The starting design is a 78-residue minibinder that lays its fourth strand alongside a strand of the target, with its first helix resting nearby. The target is a streptococcal DNA processing protein A sterile alpha motif domain-containing protein. All structures and binding outcomes here are computed, not measured.

Target sequence: MDNFDIYKLKTAGLTNQQVINVLEYAEIREKELSVKDMAVVSECRNPALFIEKYLQLDDDLLRQEFEKFPSFSILEDVYPWDLSEIYNPPVLLFIKVIWIC

Starting design: MSFTINLGKNRLEIEIERENGTIEIALRSPKMKIEIRAFDDDALSLVLAMVYLAGELIGLSPSESRELRRALERAINQ

The two are predicted to dock like this:
């Protein structure tokens, strides 16, 4: 799974912890997960609603929004600052710095 | 929403927008613009990230960082 996969899961309504549950399971399995597998592993309260939202996502439109900003996720070793000091750390952030001459 | 805050010699322009379940904070100084975005459930973490980035990249004192944090927290809670 990559940062865009995280973006889709959050867009479909999963909390940060629910996304972490999916990511940990995907790491163990070494396989692509079905939306049904993700619903179960996430432990979300309404799996049917999550599945419906996820399947209704328009990947092309989401990709366009996702690609507007560089993203950083909990998957990456180069996260620019230590989030372990805040409760409920985000699984995905978008950061863009523009220098002004 | 937008506003300006003066932190010592730094005049910073802040813009906060919410759209499609996400929140975006833009901070502009004379030397740079920092734009960050997260999902709405990460709004406080987004504030903390902006305070950290501004402190590191612009060079805010601890008191200036606390003032920025308070202003951003008030803005996201409106």
């Amino acid at each position: 799974m990559d940062n865009f996969d995280i973006y889709k899961l959050k867009t479909a309504g999963l909390t940060n912890q629910q996304v972490i549950n999916v990511l940990e399971y995907a790491e163990i399995r070494e396989k692509e997960l079905s939306v049904k597998d993700m619903a179960v592993v996430s432990e979300c309260r309404n799996p049917a609603l999550f599945i419906e939202k996820y399947l209704q996502l328009d990947d092309d439109l989401l990709r366009q929004e996702f690609e507007k900003f560089p993203s950083f996720s909990i998957l990456e070793d180069v996260y620019p600052w230590d989030l372990s000091e805040i409760y409920n750390p985000p699984v995905l952030l978008f950061i863009k710095v523009i220098w002004i001459c | 929403m937008s506003f300006t805050i003066n932190l010592g010699k730094n005049r910073l322009e802040i813009e906060i927008e919410r759209e499609n379940g996400t929140i975006e904070i833009a901070l502009r100084s004379p030397k740079m613009k920092i734009e960050i975005r997260a999902f709405d459930d990460d709004a406080l973490s987004l504030v903390l990230a902006m305070v950290y980035l501004a402190g590191e990249l612009i060079g805010l004192s601890p008191s200036e960082s606390r003032e920025l944090r308070r202003a951003l927290e008030r803005a996201i809670n409106q």

Backbone hydrogen bonds join binder Lys31, Lys33, Glu35 and Arg37 to target Ile100, Ile98, Lys96 and Phe94, respectively. Between them, binder Met32, Ile34 and Ile36 lie against target Trp99, Val97 and Ile95. Binder Phe39 rests on the target helix bearing Tyr7, Lys10 and Thr11. Each round mutates the parent sequence, the best binder design so far.

## Round 1

Problem: Do Lys31 to Met, Phe39 to Asn, Leu48 to Glu and Tyr52 to Trp give a stronger or weaker predicted binder than the parent sequence?

Solution: Much weaker. Asn39 keeps target Lys10 but loses Tyr7 and Thr11, plausibly for want of a broad ring. Met31 preserves the loop's backbone bond. On the helix, Glu48 brings a charge near target Leu83, and Trp52 trades target Trp81 for Pro80.

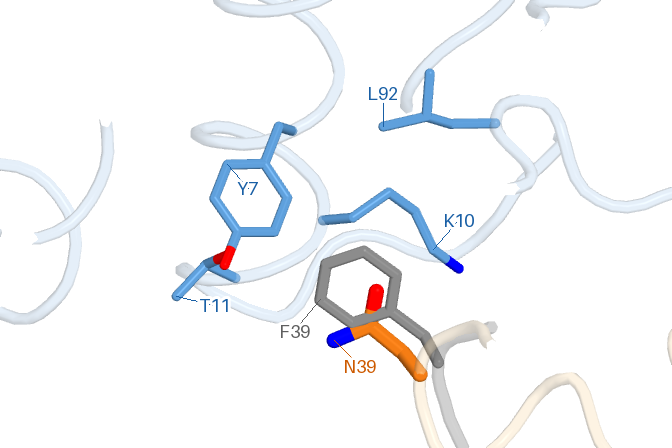
Phe39 to Asn beside target Tyr7, Lys10 and Thr11, with the old side chain gray, the new one orange and target residues blue. These views use one predicted model apiece and draw its polar contacts as dashes; the text goes by what most predictions agree on, which may be fewer bonds.

## Round 2

Problem: Are the strand mutations Lys33 to Val and Phe39 to Tyr a gain, a loss or neutral for predicted binding?

Solution: A large loss. Tyr39 still lies against target Tyr7 and Lys10 and hydrogen-bonds to Thr11, while Val33 reaches target Ile100. However, binder Arg28, Arg37 and Tyr52 lose packing. The local contacts do not explain so steep a drop.

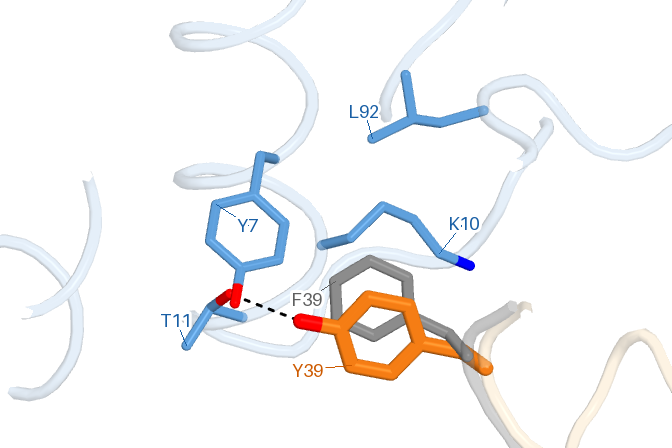
Phe39 to Tyr beside target Tyr7, Lys10 and Thr11.

## Round 3

Problem: With Glu35 to Tyr, Phe39 to Pro and Asp42 to Asn, is the prediction better, worse or a tie?

Solution: Far worse. Tyr35 spreads across target Phe69, Lys96 and Ile98, and loop residue Asn42 hydrogen-bonds to target Lys10 and Asn16. But Pro39 retains only target Lys10, and proline, lacking a backbone NH, often suits strands poorly.

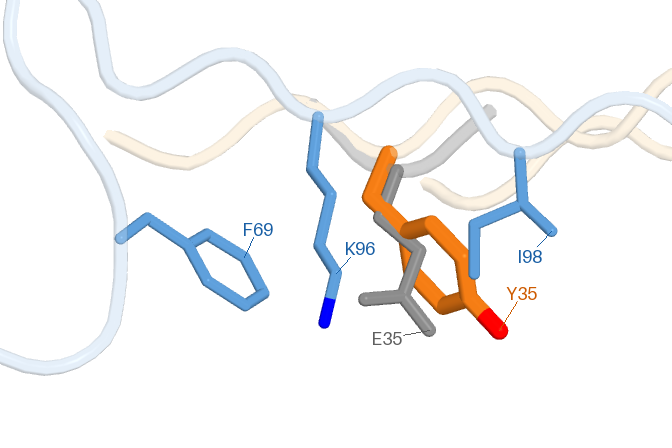
Glu35 to Tyr beside target Phe69, Lys96 and Ile98.

## Round 4

Problem: Do Ile34 to Glu, Ile36 to Thr and Ala38 to Gln make the modelled binding stronger or weaker?

Solution: Much weaker, and no reliable pose emerges. These strand positions previously faced target Val97, Ile95, Leu93 and Leu92. Polar side chains probably suit that greasy surface badly, though there are no new contacts to inspect.

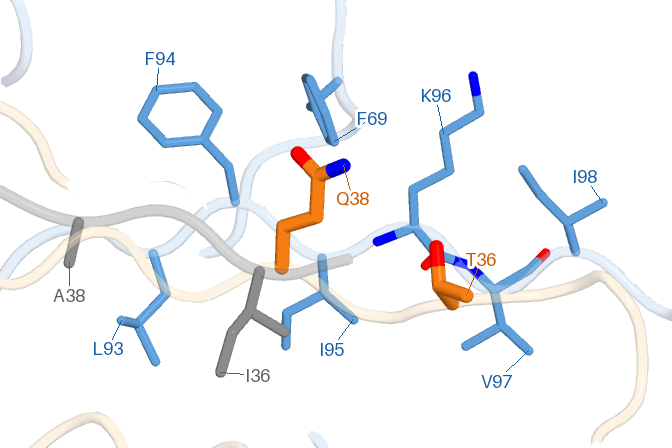
Ala38 to Gln and Ile36 to Thr, laid onto the parent's pose near target Leu93, Phe94 and Ile95.

## Round 5

Problem: Is combining Met32 to Phe, Lys33 to Arg, Ile34 to Tyr and Ile36 to Val a predicted gain, loss or neutral change?

Solution: A loss. These strand residues keep their partners, and Tyr34 adds target Ile95. Yet binder Glu35, Arg37 and Asp42 stop packing against target Phe69, Phe94 and Pro90. The bulkier rings may disturb the fit.

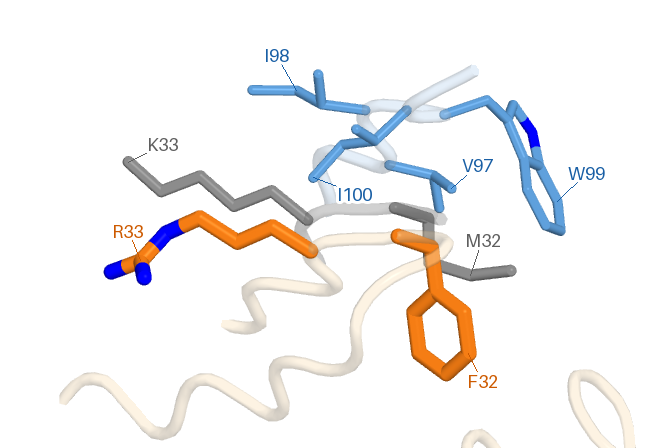
Lys33 to Arg and Met32 to Phe beside target Ile98 and Trp99.

## Round 6

Problem: Do Glu35 to Ile, Leu46 to Asn and Ala49 to Leu come out better, worse or tied in the prediction?

Solution: Worse. Ile35 preserves the old contacts. On the helix, Leu49 reaches target Leu93, while Asn46 gives up a faint contact with it. Binder Ile34 and Arg37 lose packing. Polar Asn46 may weaken the binder's core, but nothing isolates it.

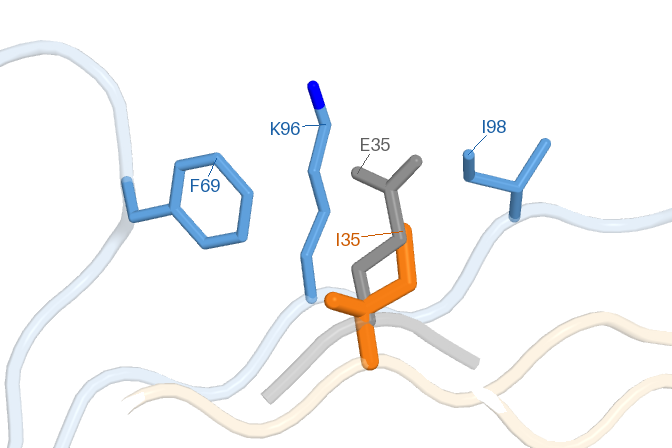
Glu35 to Ile beside target Phe69, Lys96 and Ile98.

## Round 7

Problem: Is a variant with Glu35 to Phe, Ile36 to Phe and Leu57 to Phe expected to bind more strongly or more weakly?

Solution: More weakly. Phe35 adds target Ile98 and Phe36 stays on target Ile95. On the helix, Phe57 only grazes target Val97, which leucine covered, and binder Tyr52 leaves target Trp81. The rings may crowd the interface.

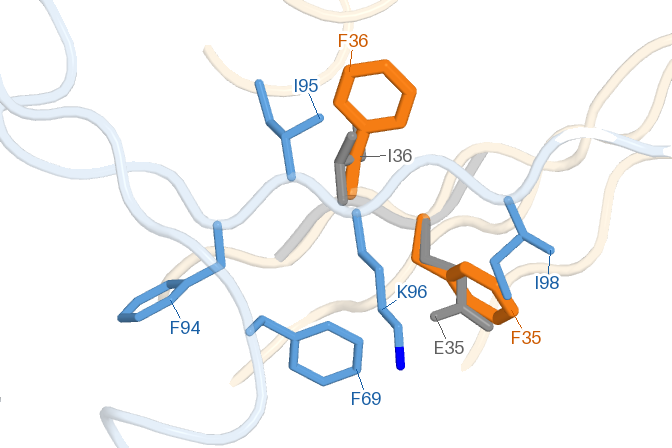
Glu35 to Phe and Ile36 to Phe beside target Phe69, Ile95 and Ile98.

## Round 8

Problem: Are Glu24 to Met and Ile34 to Asp a gain, a loss or neutral for computed binding?

Solution: A large loss. The binder shifts, and Asp34 meets target Lys96 and Ile98 instead of Val97, perhaps because its charge is costly to bury. Contacts with target Trp99 and Ile100 disappear. Met24, on the third strand, loses a light touch on target Phe69.

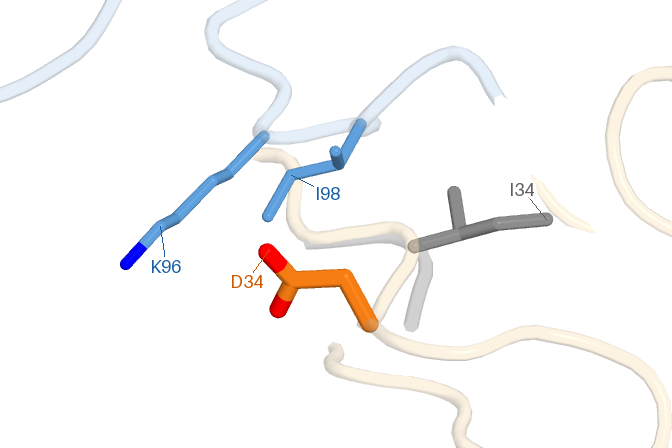
Ile34 to Asp beside target Lys96 and Ile98, with the old binder laid onto the new pose.

## Round 9

Problem: Do Arg37 to Glu, Phe39 to Arg, Val47 to Ile and Tyr52 to Leu leave the prediction better, worse or tied?

Solution: Far worse. Arg39 hydrogen-bonds to the target helix, but binder Asp41 loses its salt bridge to target Lys10, possibly disturbed by the added positive charge. Glu37 keeps its backbone bond to target Phe94 without the packing. Leu52 moves to target Asp82 and Leu83, and position 47 still makes no steady contact.

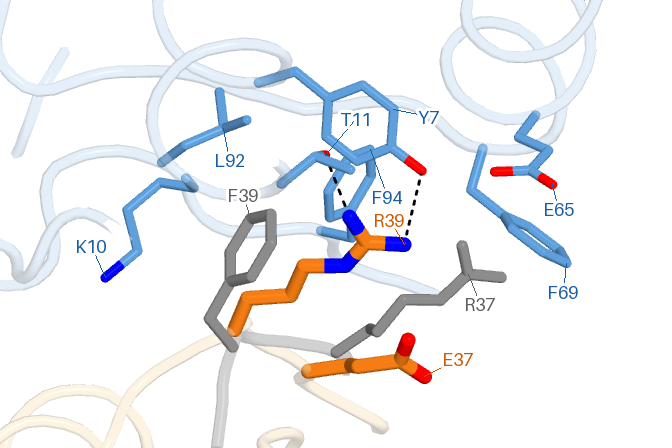
Phe39 to Arg and Arg37 to Glu near target Tyr7, Lys10, Thr11 and Phe94.

## Round 10

Problem: Do Ile36 to Val and Arg37 to Lys make a stronger or weaker predicted binder?

Solution: Stronger, and both mutations enter the parent sequence. Lys37 keeps its hold on target Phe94 and adds Phe69, whose ring suits lysine's hydrocarbon stem. Val36 only brushes target Ile95, but its smaller size may let the binder settle, as binder Glu24, Ala49 and Tyr52 gain packing.

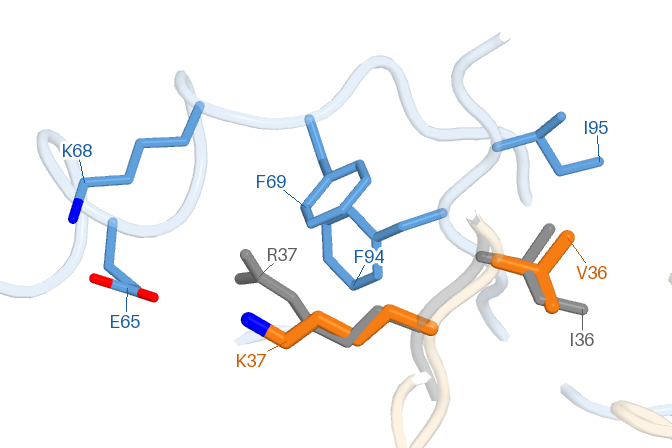
Arg37 to Lys and Ile36 to Val beside target Phe69, Phe94 and Ile95.

## Round 11

Problem: Are the helix mutations Ser45 to Gly, Tyr52 to Met and Leu53 to Gln a predicted gain, a loss or neutral?

Solution: A gain, and all are carried forward. Flexible Met52 keeps target Asp82 and exchanges Trp81 for Leu83. Gln53 stays against target Ile95, which binder Val36 now packs against too. Gly45 loosens the contact with target Pro90. Reduced bulk may help the helix sit closer.

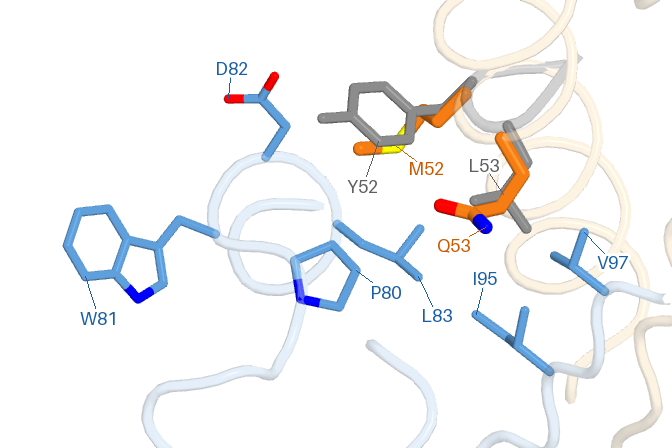
Tyr52 to Met and Leu53 to Gln beside target Trp81, Asp82, Leu83 and Ile95.

## Round 12

Problem: Do Lys31 to Arg, Met32 to Val and Lys33 to Glu give a better, worse or tied prediction?

Solution: A tie, so the parent sequence stays. The backbone bonds to target Ile100 and Ile98 persist, Val32 still meets target Trp99, and Glu33 adds packing on target Ile98. Even a charge reversal is tolerated, probably because this end relies on backbone pairing.

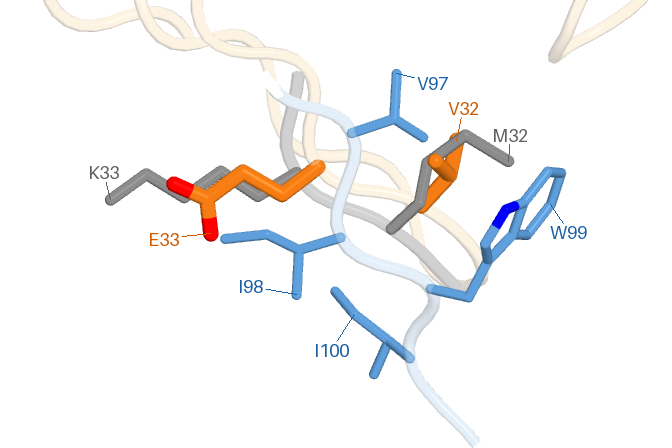
Lys33 to Glu and Met32 to Val beside target Ile98, Trp99 and Ile100.

## Round 13

Problem: With Lys33 to Phe, Ile34 to Val and Ala38 to Leu, is modelled binding stronger or weaker?

Solution: Much weaker. Phe33 and Val34 gain packing on target Ile98 and Val97, but Leu38 loses alanine's light contact with target Leu92 and Leu93. Binder Phe39 also slips off target Thr11. Position 38 may lack room for a larger side chain.

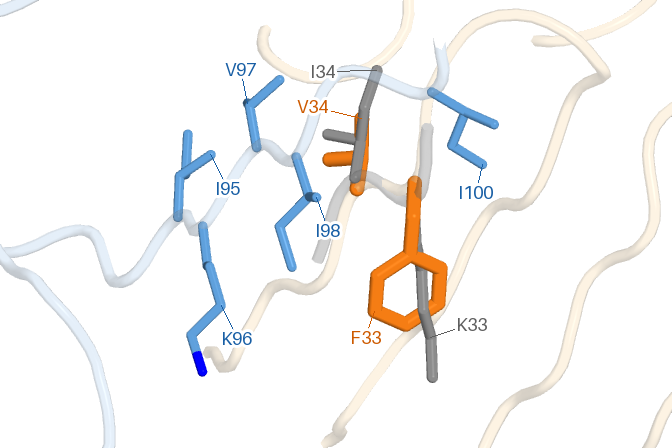
Lys33 to Phe and Ile34 to Val beside target Val97 and Ile98.

## Round 14

Problem: Do Arg28 to Lys, Lys33 to Gln and Glu35 to Ala amount to a predicted gain, loss or neutral change?

Solution: Neutral, and they are not kept. Lys28, on the third strand, sits more firmly against target Ile100. Gln33 and Ala35 retain their backbone bonds, and even alanine reaches target Phe69, suggesting that glutamate's charge is dispensable.

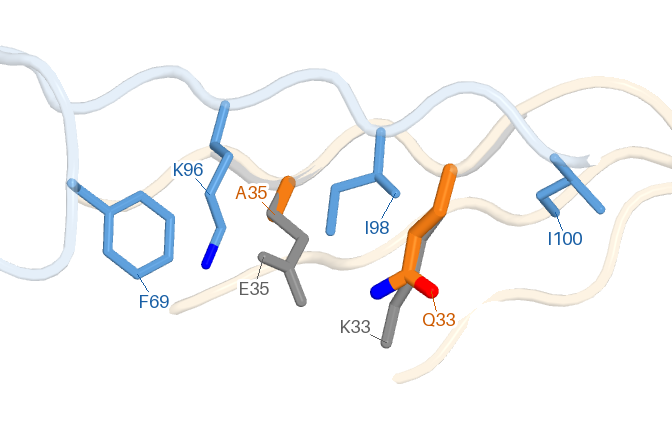
Glu35 to Ala and Lys33 to Gln beside target Phe69, Lys96 and Ile98.

## Round 15

Problem: Is the prediction for Glu35 to Asn, Phe39 to Leu and Met52 to Glu better, worse or a tie?

Solution: Far worse. Asn35 keeps the old contacts, but Leu39 loses target Tyr7 and Thr11. Glu52 gives up methionine's packing and places a negative charge near target Asp82. Lost coverage and repulsion probably both contribute.

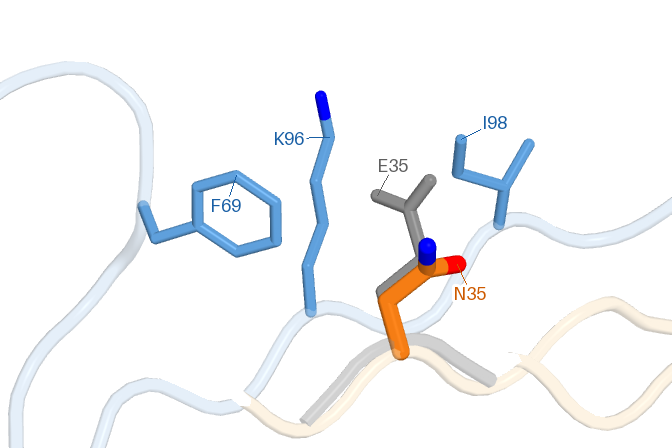
Glu35 to Asn beside target Phe69, Lys96 and Ile98.

## Round 16

Problem: Do Lys31 to Arg, Glu35 to Ile, Asp42 to Ser and Ala49 to Met yield a stronger or weaker predicted binder?

Solution: Stronger, and all join the parent sequence. Met49 reaches from the helix to target Phe72 and Leu93, apparently filling hydrophobic space that alanine left open. Arg31, Ile35 and Ser42 preserve their predecessors' contacts. Binder Asp41 gains a backbone bond to target Asn88, and binder Leu44 meets target Ile86. No mutation can be credited alone.

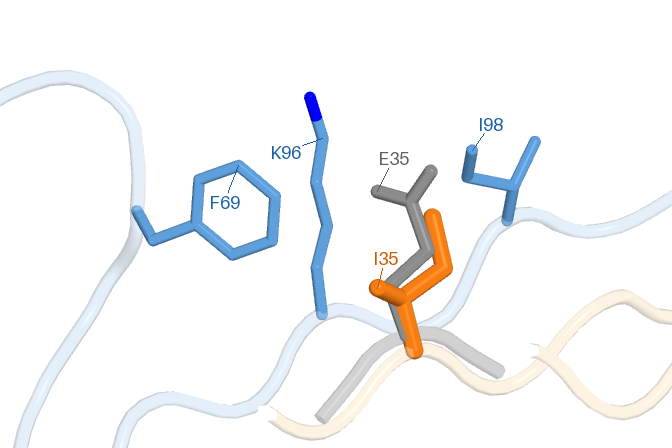
Glu35 to Ile beside target Phe69, Lys96 and Ile98.

## Round 17

Problem: Are Arg31 to Leu, Met32 to Phe, Lys33 to Asp and Met49 to Phe a gain, a loss or neutral for expected binding?

Solution: Neutral, leaving the parent sequence unchanged. Positions 31 to 33 keep their contacts, and Phe49 extends to target Pro80, Leu83 and Ile95. Binder Arg28 and Leu44 lose packing, which may offset the ring's wider reach.

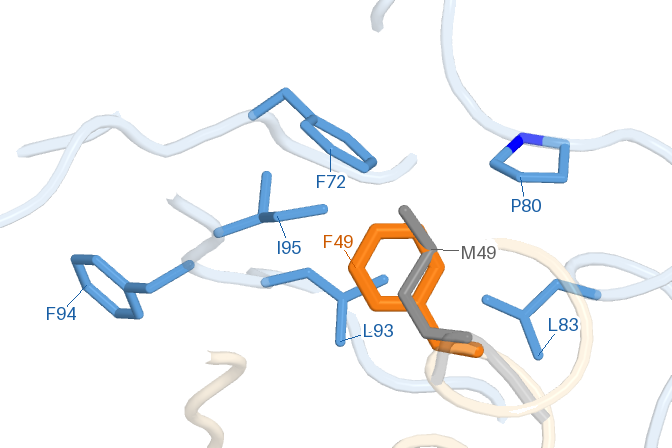
Met49 to Phe among target Phe72, Pro80, Leu83, Leu93 and Ile95.

## Round 18

Problem: Do Lys37 to Tyr and Phe39 to Leu come out better, worse or tied in the prediction?

Solution: Far worse. Tyr37 adds target Phe69, but Leu39 exchanges target Lys10 for Phe94. Binder Asp41 loses its links to target Lys10 and Asn88, although binder Asp40 takes over the salt bridge. Phe39 may help hold this loop in place.

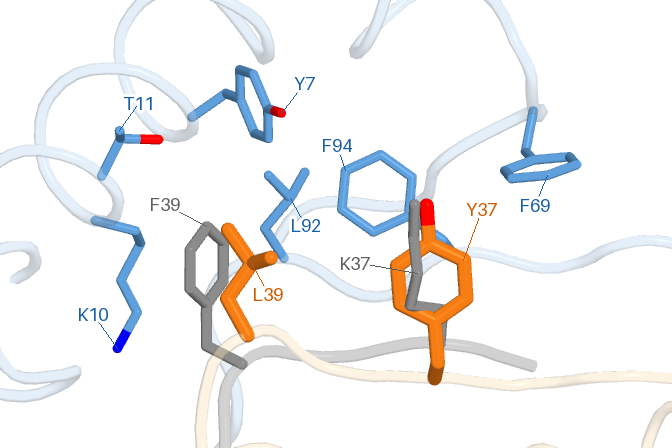
Lys37 to Tyr and Phe39 to Leu near target Tyr7, Lys10, Phe69 and Phe94.

## Round 19

Problem: Do Ile34 to Lys, Ile35 to Asp, Leu44 to Met and Met49 to Phe strengthen or weaken predicted binding?

Solution: They weaken it greatly. Lys34 sets a charged side chain against target Val97, Asp35 loses target Phe69, and Met44 leaves target Ile86. Binder Leu48, Gln53 and Leu57 also lose packing. Phe49 makes the same contacts as in the round 17 tie, so the other mutations are likelier causes.

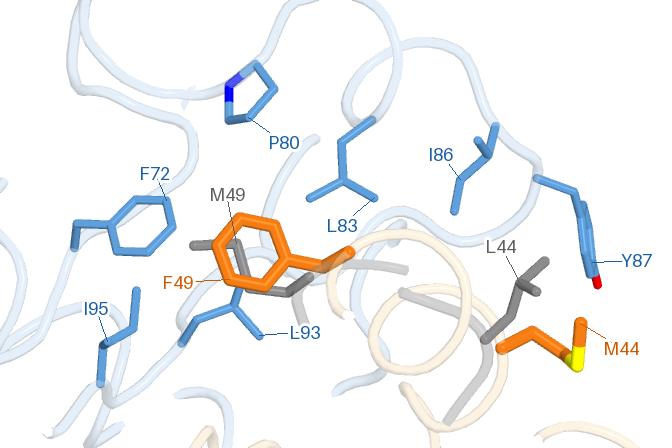
Met49 to Phe and Leu44 to Met near target Phe72, Leu83, Ile86 and Leu93.

## What this target wants

The best design comes from round 16 and carries the mutations of rounds 10, 11 and 16. It is predicted to bind far better than the start, with a confidently modelled interface.

Final design: MSFTINLGKNRLEIEIERENGTIEIALRSPRMKIIVKAFDDSALGLVLMMVMQAGELIGLSPSESRELRRALERAINQ

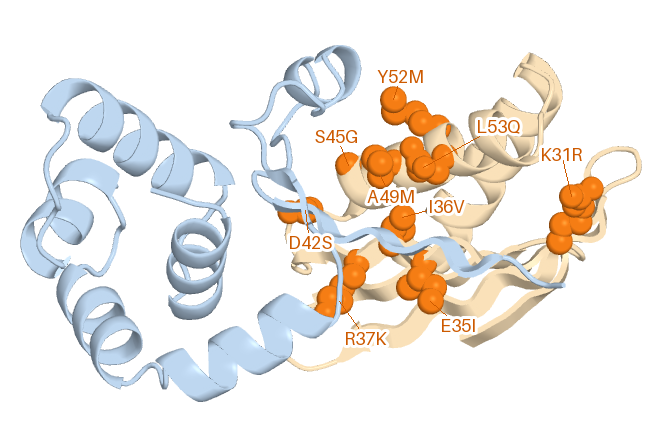
The whole final complex, with the target pale blue, the binder pale orange and side chains that differ from the start as orange spheres.

Because mutations came in groups, preferences at single positions remain inferences. The predictions favor a binder strand paired with target Phe94 through Ile100 by backbone bonds from positions 31, 33, 35 and 37. Positions 31 to 33 tolerate varied side chains. The best design pairs Ile34 and compact Val36 with small Ala38, and places Ile35 against target Phe69 and Lys37 against target Phe94.

They also favor Phe39 on target Tyr7 and Lys10, since every variant replacing it fares far worse. In the following binder loop, acidic Asp41 complements target Lys10, and small, polar Ser42 hydrogen-bonds to target Asn16. The helix does best with Gly45 and Gln53 alongside hydrophobic Leu44, Leu48, Met49, Met52 and Leu57, which cover target Phe72, Pro80, Leu83, Ile86, Leu93 and Val97.

The predictions disfavor charge at binder position 34, larger residues at 38, an acid at 52 near target Asp82, and several new rings crowded together. Extra contacts alone do not ensure better predicted binding.